The target was the anti-sigma factor antagonist of an Acidimicrobiia bacterium, possibly a single domain of it.

Target sequence: MEFSHDRSDETLVINASGRVDGSNASDFLDTLQGLFEPGDQQIILDLGGLEYISSAGLRVLLMAAQNLDKDNKSFSICSLTDSVSDVFRISGFDQIIKVFPTVDAAKQG

Starting nanobody, numbered sequentially along the chain: QVQLQESGGGLVQPGGSLRLSCAASGSISSFLIMGWYRQPPGKQREWVATILRTGFIMYADSVKGRFAISRDNAKNTVYLQMNDLKPEDTAVYYCNAYLKREDSWGQGTQVTVSS

A model of the two together, with the target as the first chain:
Amino acid sequence: MEFSHDRSDETLVINASGRVDGSNASDFLDTLQGLFEPGDQQIILDLGGLEYISSAGLRVLLMAAQNLDKDNKSFSICSLTDSVSDVFRISGFDQIIKVFPTVDAAKQG
Amino acid sequence: QVQLQESGGGLVQPGGSLRLSCAASGSISSFLIMGWYRQPPGKQREWVATILRTGFIMYADSVKGRFAISRDNAKNTVYLQMNDLKPEDTAVYYCNAYLKREDSWGQGTQVTVSS
Repeated sequence: MEFSHDRSDETLVINASGRVDGSNASDFLDTLQGLFEPGDQQIILDLGGLEYISSAGLRVLLMAAQNLDKDNKSFSICSLTDSVSDVFRISGFDQIIKVFPTVDAAKQG
Repeated sequence: QVQLQESGGGLVQPGGSLRLSCAASGSISSFLIMGWYRQPPGKQREWVATILRTGFIMYADSVKGRFAISRDNAKNTVYLQMNDLKPEDTAVYYCNAYLKREDSWGQGTQVTVSS
């Protein structure tokens, strides 16, 4: 997996690309949480480059969402590919974590 | 605040089965996340299984295929069916529920797998 991020104001946008499964799920979680800073109030995960996500990867997203929610910070996902969007819809994950079509839509909430 | 109470633990031989129950004092239909954790002797608490409000289920690799989590909203109860038990499954098992930025935990129920 590859990551990039951009921070502006109190918004952190993280871009993640590649594939996530049981072999790298722990590294995925560590990388996401390592980018968080106390001043961040809104975290947006742009998954436009994500080609595949397993149930282990979905659990990572759930853990990140819970941790941010406990800190009163917003967390949302954007730019899902059609295949990953289908996984989110089938699992019902889009009912747990807010999903937006674009990063700009996610920023507006 | 929800109160959680586990039951169904006990002593069982390797290869045996147990069914754990987690009864909640209030409605569980609103919890986003419910699940089971365990704490083996002398070790840290580790994740076992999760069930989302949507019905989506996830398992730790060590229990996949042997354990089954389920929920009954009418009875406000979450279950863990444990089959093909092994000595390494010996632990205190805790029920967990997540709602409104807080985890709720049960008191735990002991499971011992021994000849």

All structures and binding effects described here were computed rather than measured.

According to the prediction, the first candidate, with phenylalanine in place of Leu52 and asparagine in place of Phe56, bound far worse than the starting sequence. These CDR2 residues had packed against the target, Leu52 on Leu62 and Phe93, and Phe56 on Leu58 and Ser91. The candidate could not be placed reliably. Crowding at 52 or lost hydrophobic surface at 56 may have been responsible.

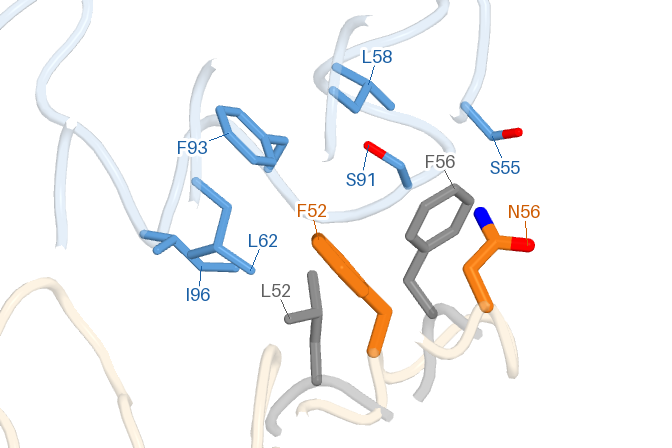
Phenylalanine in place of Leu52 and asparagine in place of Phe56 near the target's Leu58, Leu62, Ser91 and Phe93, with old side chains gray, new ones orange and target residues blue. Only one of the repeated predictions is pictured each time, with dashes for its possible hydrogen bonds; some don't hold up in repeat predictions, and the text doesn't count them.

For the candidate with phenylalanine in place of Ile33, histidine in place of Asn96 and lysine in place of Arg101, computed binding was stronger than that of the parent sequence. In CDR1, Phe33 kept isoleucine's contacts with the target's Leu62 and Gln66. In CDR3, His96 grazed Gln66, whereas asparagine had made no steady contact. Lys101 retained arginine's contacts with Asp69 and Asn72, adding a backbone hydrogen bond to Asp69 and packing on Lys70. The binder's Asp103 also gained a hydrogen bond to Gln66. The credit could not be divided, and all three replacements entered the parent sequence.

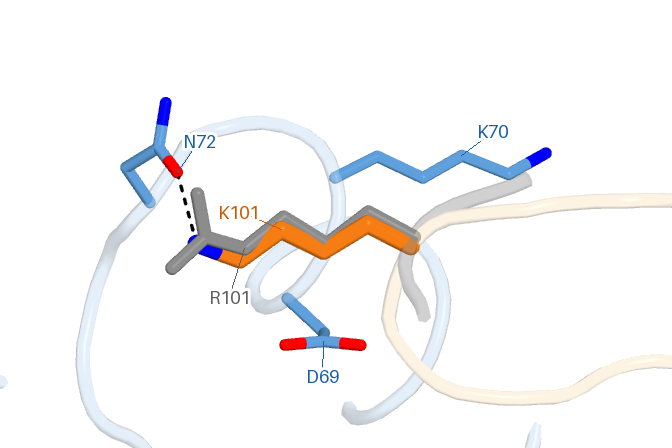
Lysine in place of Arg101, with the target's Asp69, Lys70 and Asn72.

The binder with arginine in place of Thr50 and asparagine in place of Phe56 was predicted to underperform the parent sequence by a wide margin. Thr50, in CDR2, had only brushed the target's Leu62. No dependable binding mode emerged, perhaps because a long, charged side chain and a small amide both suited this hydrophobic surface poorly.

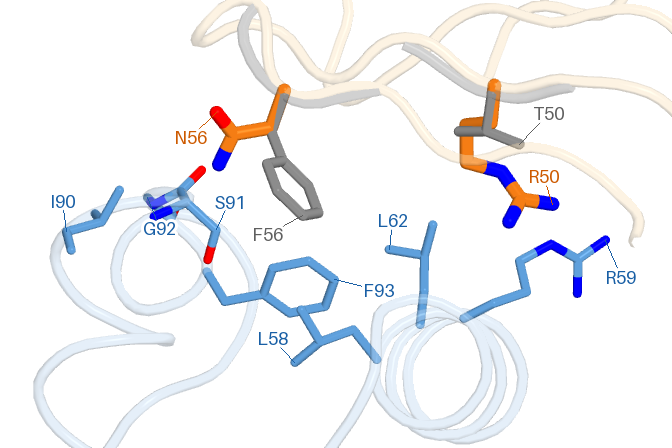
Arginine in place of Thr50 and asparagine in place of Phe56, overlaid on the parent pose near the target's Leu58, Leu62 and Ser91.

Tryptophan in place of Phe33, tyrosine in place of Thr50 and asparagine in place of Met58 amounted to a large loss in predicted binding. Met58, in CDR2, had lain against the target's Leu58, Arg59 and Phe93, and the other two residues bordered Leu62. The candidate's position was uncertain. Larger rings may have crowded Leu62, while asparagine lacked methionine's flexible, nonpolar reach.

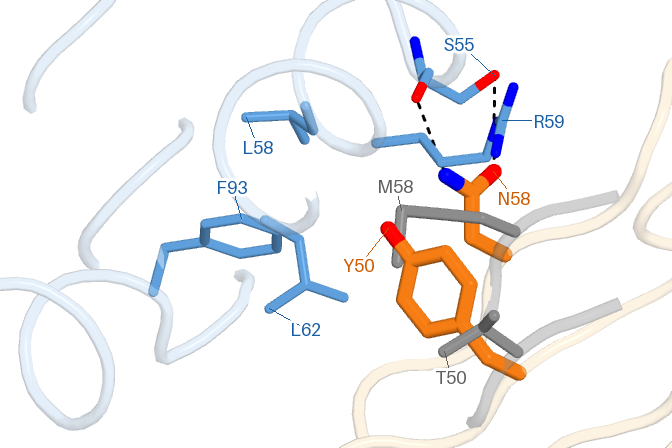
Tyrosine in place of Thr50 and asparagine in place of Met58, near the target's Leu58, Arg59, Leu62 and Phe93.

When phenylalanine in place of Leu52 and asparagine in place of Phe56 were tried on the updated parent sequence, the modelled interaction was greatly weakened. Again no reliable complex formed. The gains in the other loops apparently could not offset disturbing the CDR2 packing on the target's Leu58, Leu62, Ser91 and Phe93.

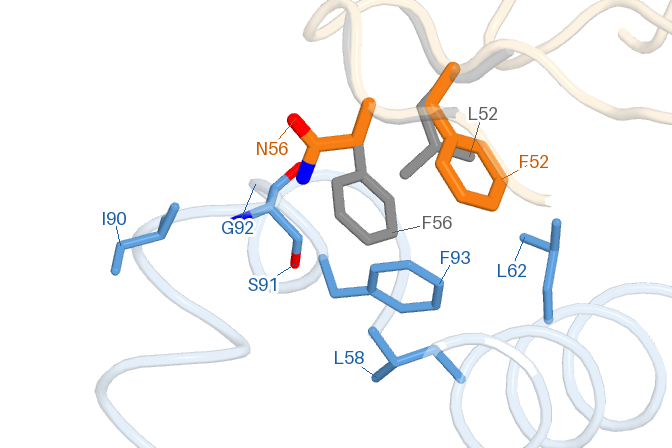
Phenylalanine in place of Leu52 and asparagine in place of Phe56, overlaid on the parent pose near the target's Leu58, Leu62, Ser91 and Phe93.

The prediction had the candidate with asparagine in place of Thr54 and leucine in place of Tyr98 binding far worse than the parent sequence. Thr54, in CDR2, had hydrogen-bonded to the backbone of the target's Ser91 and packed on Gly92 and Gln95. Tyr98, in CDR3, had rested on Gln66 and Lys70 and hydrogen-bonded to Asp69. With both ends of the interface altered and no trustworthy pose, neither replacement could be singled out.

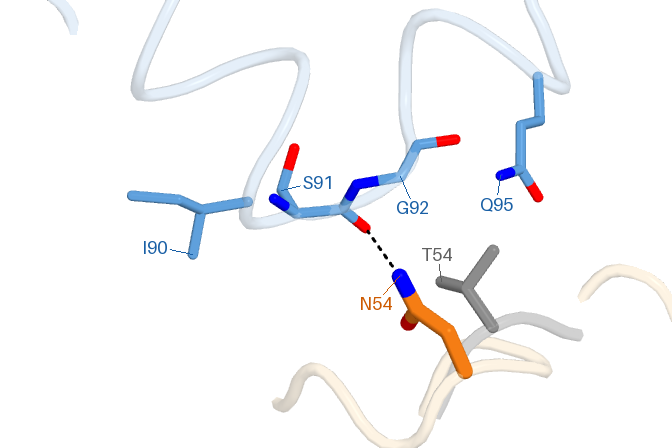
Asparagine in place of Thr54, with the target's Ser91, Gly92 and Gln95.

With methionine in place of Tyr98 and isoleucine in place of Lys100, expected binding was much weaker than that of the parent sequence. The binder's Lys100 had made only glancing contact with the target's Asp69, so the more obvious loss was the broad, flat tyrosine ring. This remained an inference, since the candidate had no well-defined orientation.

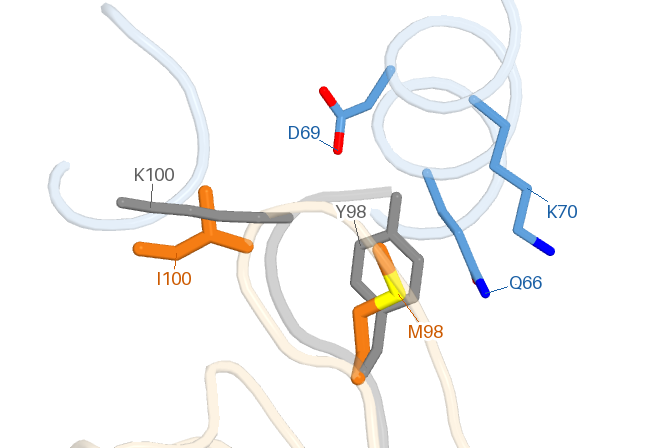
Methionine in place of Tyr98 and isoleucine in place of Lys100, overlaid on the parent pose near the target's Gln66, Asp69 and Lys70.

The binder with alanine in place of Thr50 and glutamine in place of Asp103 fell far short of the parent sequence in the prediction. Ala50 made no steady contact. Asp103, in CDR3, had formed a salt bridge with the target's Lys70 and a hydrogen bond to Gln66, whereas neutral glutamine only skimmed Gln66. The binder's Leu52 also shifted from the target's Leu62 to Ile96, and Tyr98 left Lys70, so the cost could not be assigned to the salt bridge alone.

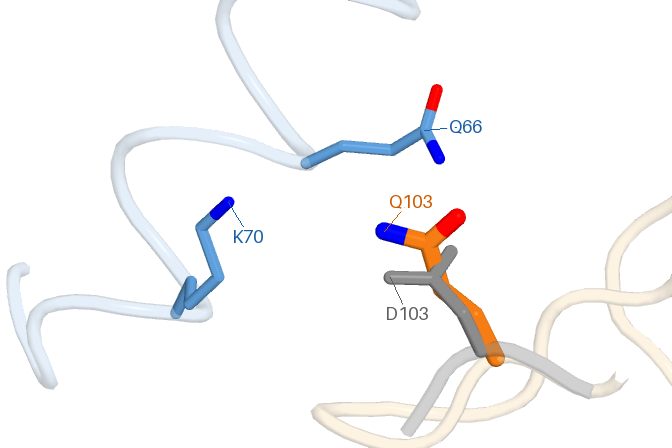
Glutamine in place of Asp103, with the target's Gln66 and Lys70.

Arginine in place of Leu99 and threonine in place of Asp103 brought a gain in computed binding. Neither residue at CDR3 position 99 touched the target steadily, and Thr103 gave up the salt bridge and hydrogen bond for a faint contact with Gln66. Tyr98 now packed on the target's Asp69 instead of Lys70, while Leu52 lost Phe93 and Met58 lost Arg59. These contacts did not explain the gain, although they showed the salt bridge to be dispensable. Both replacements were carried forward.

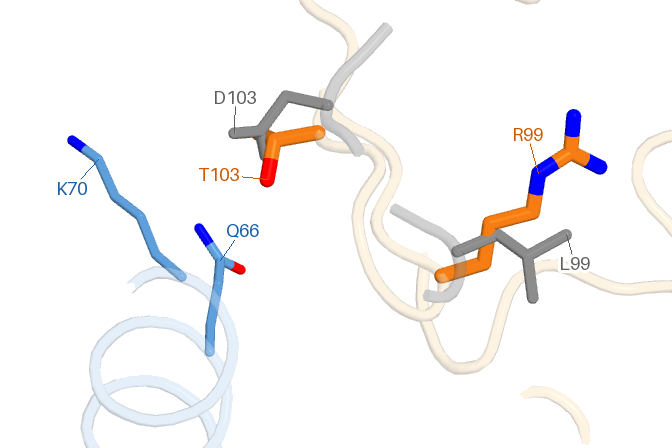
Arginine in place of Leu99 and threonine in place of Asp103, with the target's Gln66 and Lys70.

In the candidate with phenylalanine in place of Leu32, alanine in place of Phe56 and leucine in place of Tyr98, the predicted interaction was severely weakened. Leu32, in CDR1, had packed on the target's Ile96. No convincing complex was obtained, plausibly because the aromatic rings covering Leu58 and Ser91 at one end and Gln66 and Asp69 at the other were removed together.

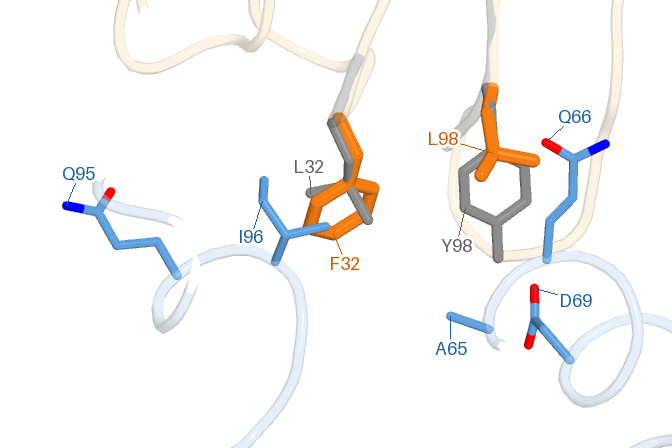
Phenylalanine in place of Leu32 and leucine in place of Tyr98, overlaid on the parent pose near the target's Gln66, Asp69 and Ile96.

According to the model, the candidate with leucine in place of Phe33 and isoleucine in place of Thr103 bound worse than the parent sequence. Leu33 touched the target's Leu62, as the ring had, and also Gln66, against which Ile103 packed more fully than threonine. The binder's Leu52, however, slipped from Leu62 to Ile96. The added contacts may not have compensated for poorer coverage of Leu62.

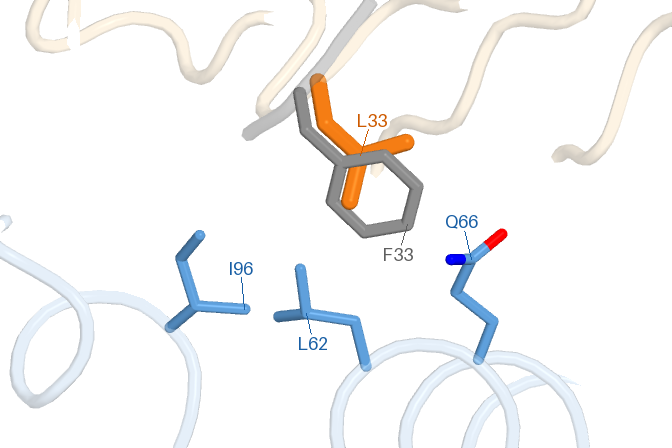
Leucine in place of Phe33, with the target's Leu62, Gln66 and Ile96.

For isoleucine in place of Phe33, arginine in place of Lys101 and aspartate in place of Thr103, all returns to starting residues, computed binding was far weaker than that of the parent sequence. Ile33 packed on the target's Leu62 and Gln66, Asp103 recovered its salt bridge with Lys70, and Met58 regained Arg59. Arg101 kept the hydrogen bonds to Asp69 and Asn72 but lacked the salt bridge that lysine had by then formed with Asp69. The contacts scarcely accounted for so large a decline.

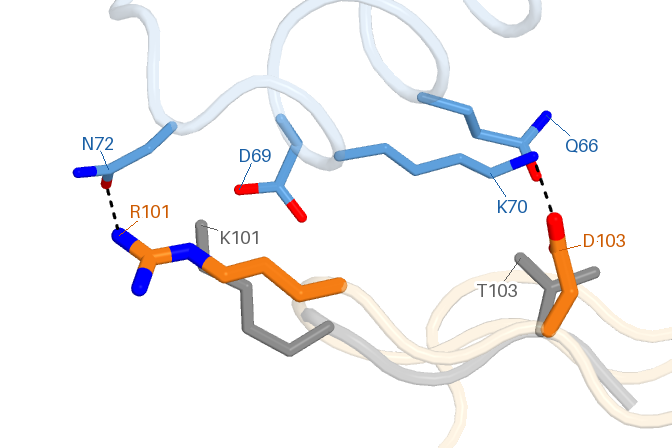
Arginine in place of Lys101 and aspartate in place of Thr103, with the target's Gln66, Asp69, Lys70 and Asn72.

The binder with phenylalanine in place of Leu32 and asparagine in place of Thr54 was predicted to trail the parent sequence considerably. Phe32 still packed on the target's Ile96, and Asn54 kept the hydrogen bond to the Ser91 backbone but lost the packing on Gly92. Leu52 again moved from Leu62 to Ile96. Threonine's compact, branched shape may therefore have mattered alongside its hydrogen bond, although the larger ring at 32 could equally have displaced the binder.

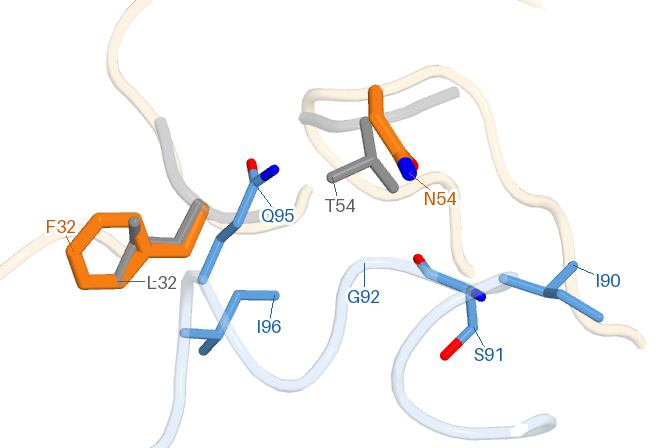
Phenylalanine in place of Leu32 and asparagine in place of Thr54, with the target's Ser91, Gly92 and Ile96.

Valine in place of Phe33 and aspartate in place of Tyr98 represented a heavy loss in modelled binding. The candidate could not be positioned with confidence. Valine offered less surface to the target's Leu62, and aspartate substituted a negative charge for a ring beside the target's Asp69, where repulsion was likely.

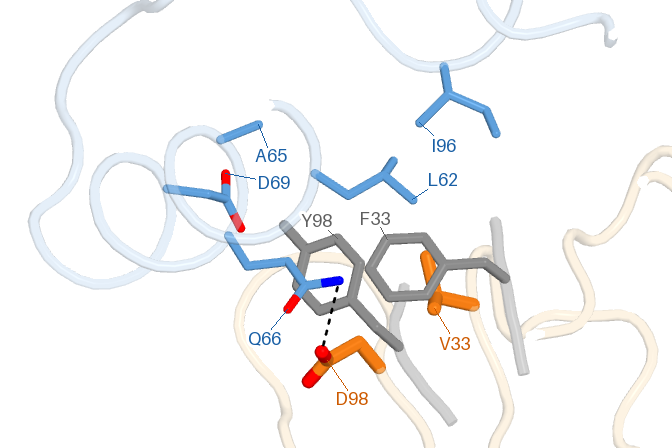
Valine in place of Phe33 and aspartate in place of Tyr98, near the target's Leu62, Gln66 and Asp69.

With glutamine in place of Met58, leucine in place of Tyr59 and glycine in place of Tyr98, the expected interaction was sharply weakened. Met58 had packed on the target's Ser55 and Leu58, while neighboring Tyr59 had no steady contact. The binding mode was unresolved, as for every candidate so far that lacked a ring at 98, although greater polarity at 58 may have contributed.

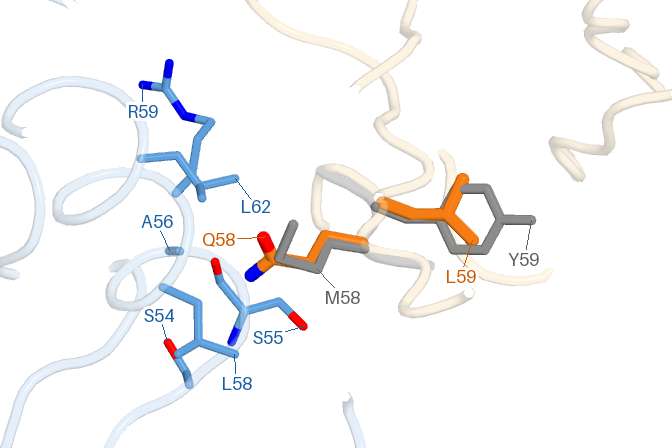
Glutamine in place of Met58 and leucine in place of Tyr59, overlaid on the parent pose near the target's Ser55, Leu58 and Arg59.

By prediction, the candidate with lysine in place of Leu32 and leucine in place of Phe33 bound far worse than the parent sequence. It had no credible pose. Because Leu33 had previously allowed one, suspicion fell on Lys32, which put a charge where leucine had met the target's hydrophobic Ile96.

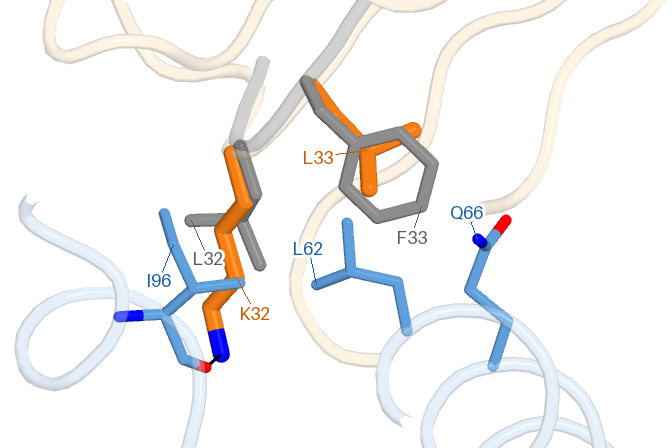
Lysine in place of Leu32 and leucine in place of Phe33, near the target's Leu62, Gln66 and Ile96.

For the candidate with valine in place of Phe33, leucine in place of Thr54 and histidine in place of Phe56, modelled binding was much weaker than that of the parent sequence. Val33 only grazed the target's Leu62, Gln66 and Ile96. Leu54, lacking a hydroxyl, lost the hydrogen bond to Ser91 and packed on Gln95 instead of Gly92. His56 kept Ser91 but lost Leu58. Leu52 gained Ile96, but the fit appeared looser at all three replaced positions.

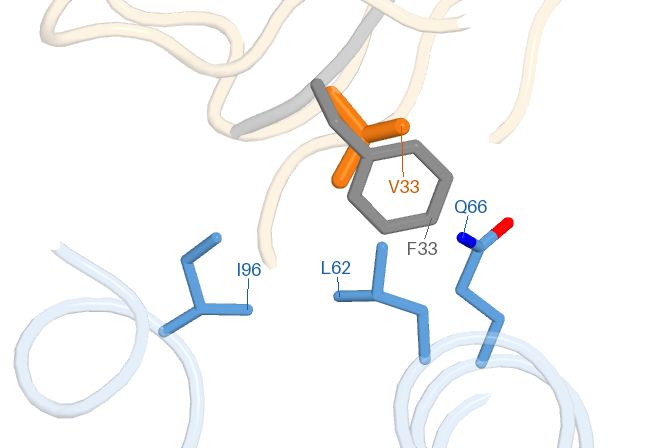
Valine in place of Phe33, with the target's Leu62, Gln66 and Ile96.

The binder with leucine in place of Ile57 and phenylalanine in place of Tyr98 was predicted to outbind the parent sequence. CDR2 position 57 made no steady contact before or after. Phe98 lost the hydrogen bond to the target's Asp69 but still packed on Gln66 and Asp69, suggesting that the ring mattered more than its hydroxyl. Met58 gained packing on Arg59 and Leu62, possibly helped by the change next to it. Both replacements were retained, though their effects were not separated.

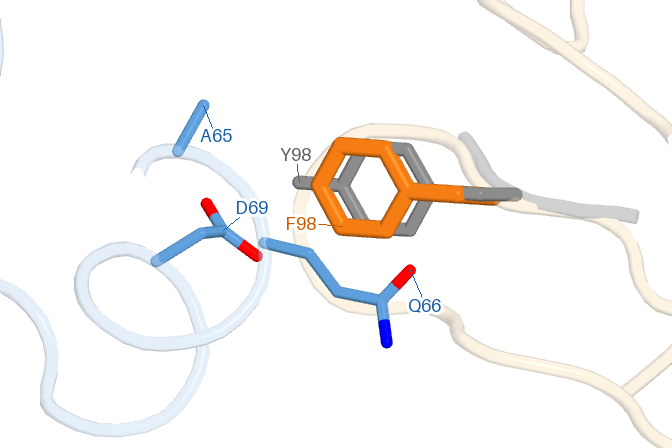
Phenylalanine in place of Tyr98, with the target's Ala65, Gln66 and Asp69.

This candidate was the best overall, with a confidently modelled interface and far stronger predicted binding than the starting nanobody. It carried the replacements Phe33, Leu57, His96, Phe98, Arg99, Lys101 and Thr103.

Final sequence: QVQLQESGGGLVQPGGSLRLSCAASGSISSFLFMGWYRQPPGKQREWVATILRTGFLMYADSVKGRFAISRDNAKNTVYLQMNDLKPEDTAVYYCHAFRKKETSWGQGTQVTVSS

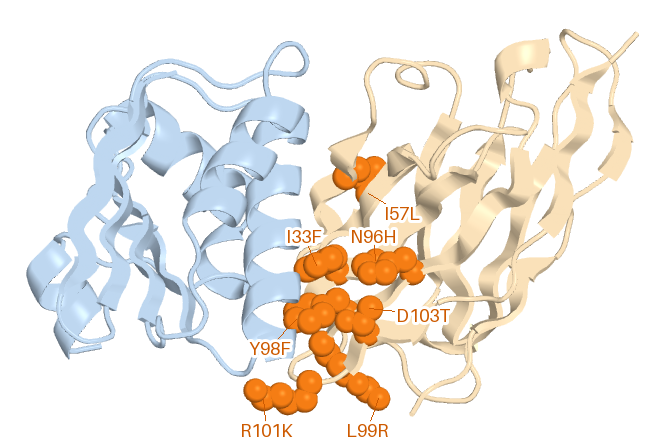
The whole final complex, with the target pale blue, the binder pale orange and side chains differing from the start as orange spheres.

Taken together, the predictions favored hydrophobic coverage of the target's helical face, with polar contacts at its edges. The binder's Phe33, Leu52 and Met58 converged on the target's Leu62, with Leu52 also reaching Phe93 and Met58 reaching Leu58. Leu32 covered Ile96, and framework Trp47 lay against Ser55 and Arg59. At the target's Ser91 and Gly92, the preferred arrangement was a small hydrogen-bonding threonine at binder position 54 beside a phenylalanine at 56. Around the target's Gln66, Asp69 and Asn72, it was an aromatic ring at 98, with His96 hydrogen-bonding to Gln66 and Lys101 to Asp69 and Asn72. Neither the tyrosine hydroxyl at 98 nor a salt bridge to Lys70 was required.

The predictions disfavored candidates that removed the ring at 33, 56 or 98, put polar or charged side chains at 32 or 58, replaced Thr54, or added bulk at 32, 33, 50 or 52. Since replacements were always made in groups, these preferences remained inferences about the individual positions.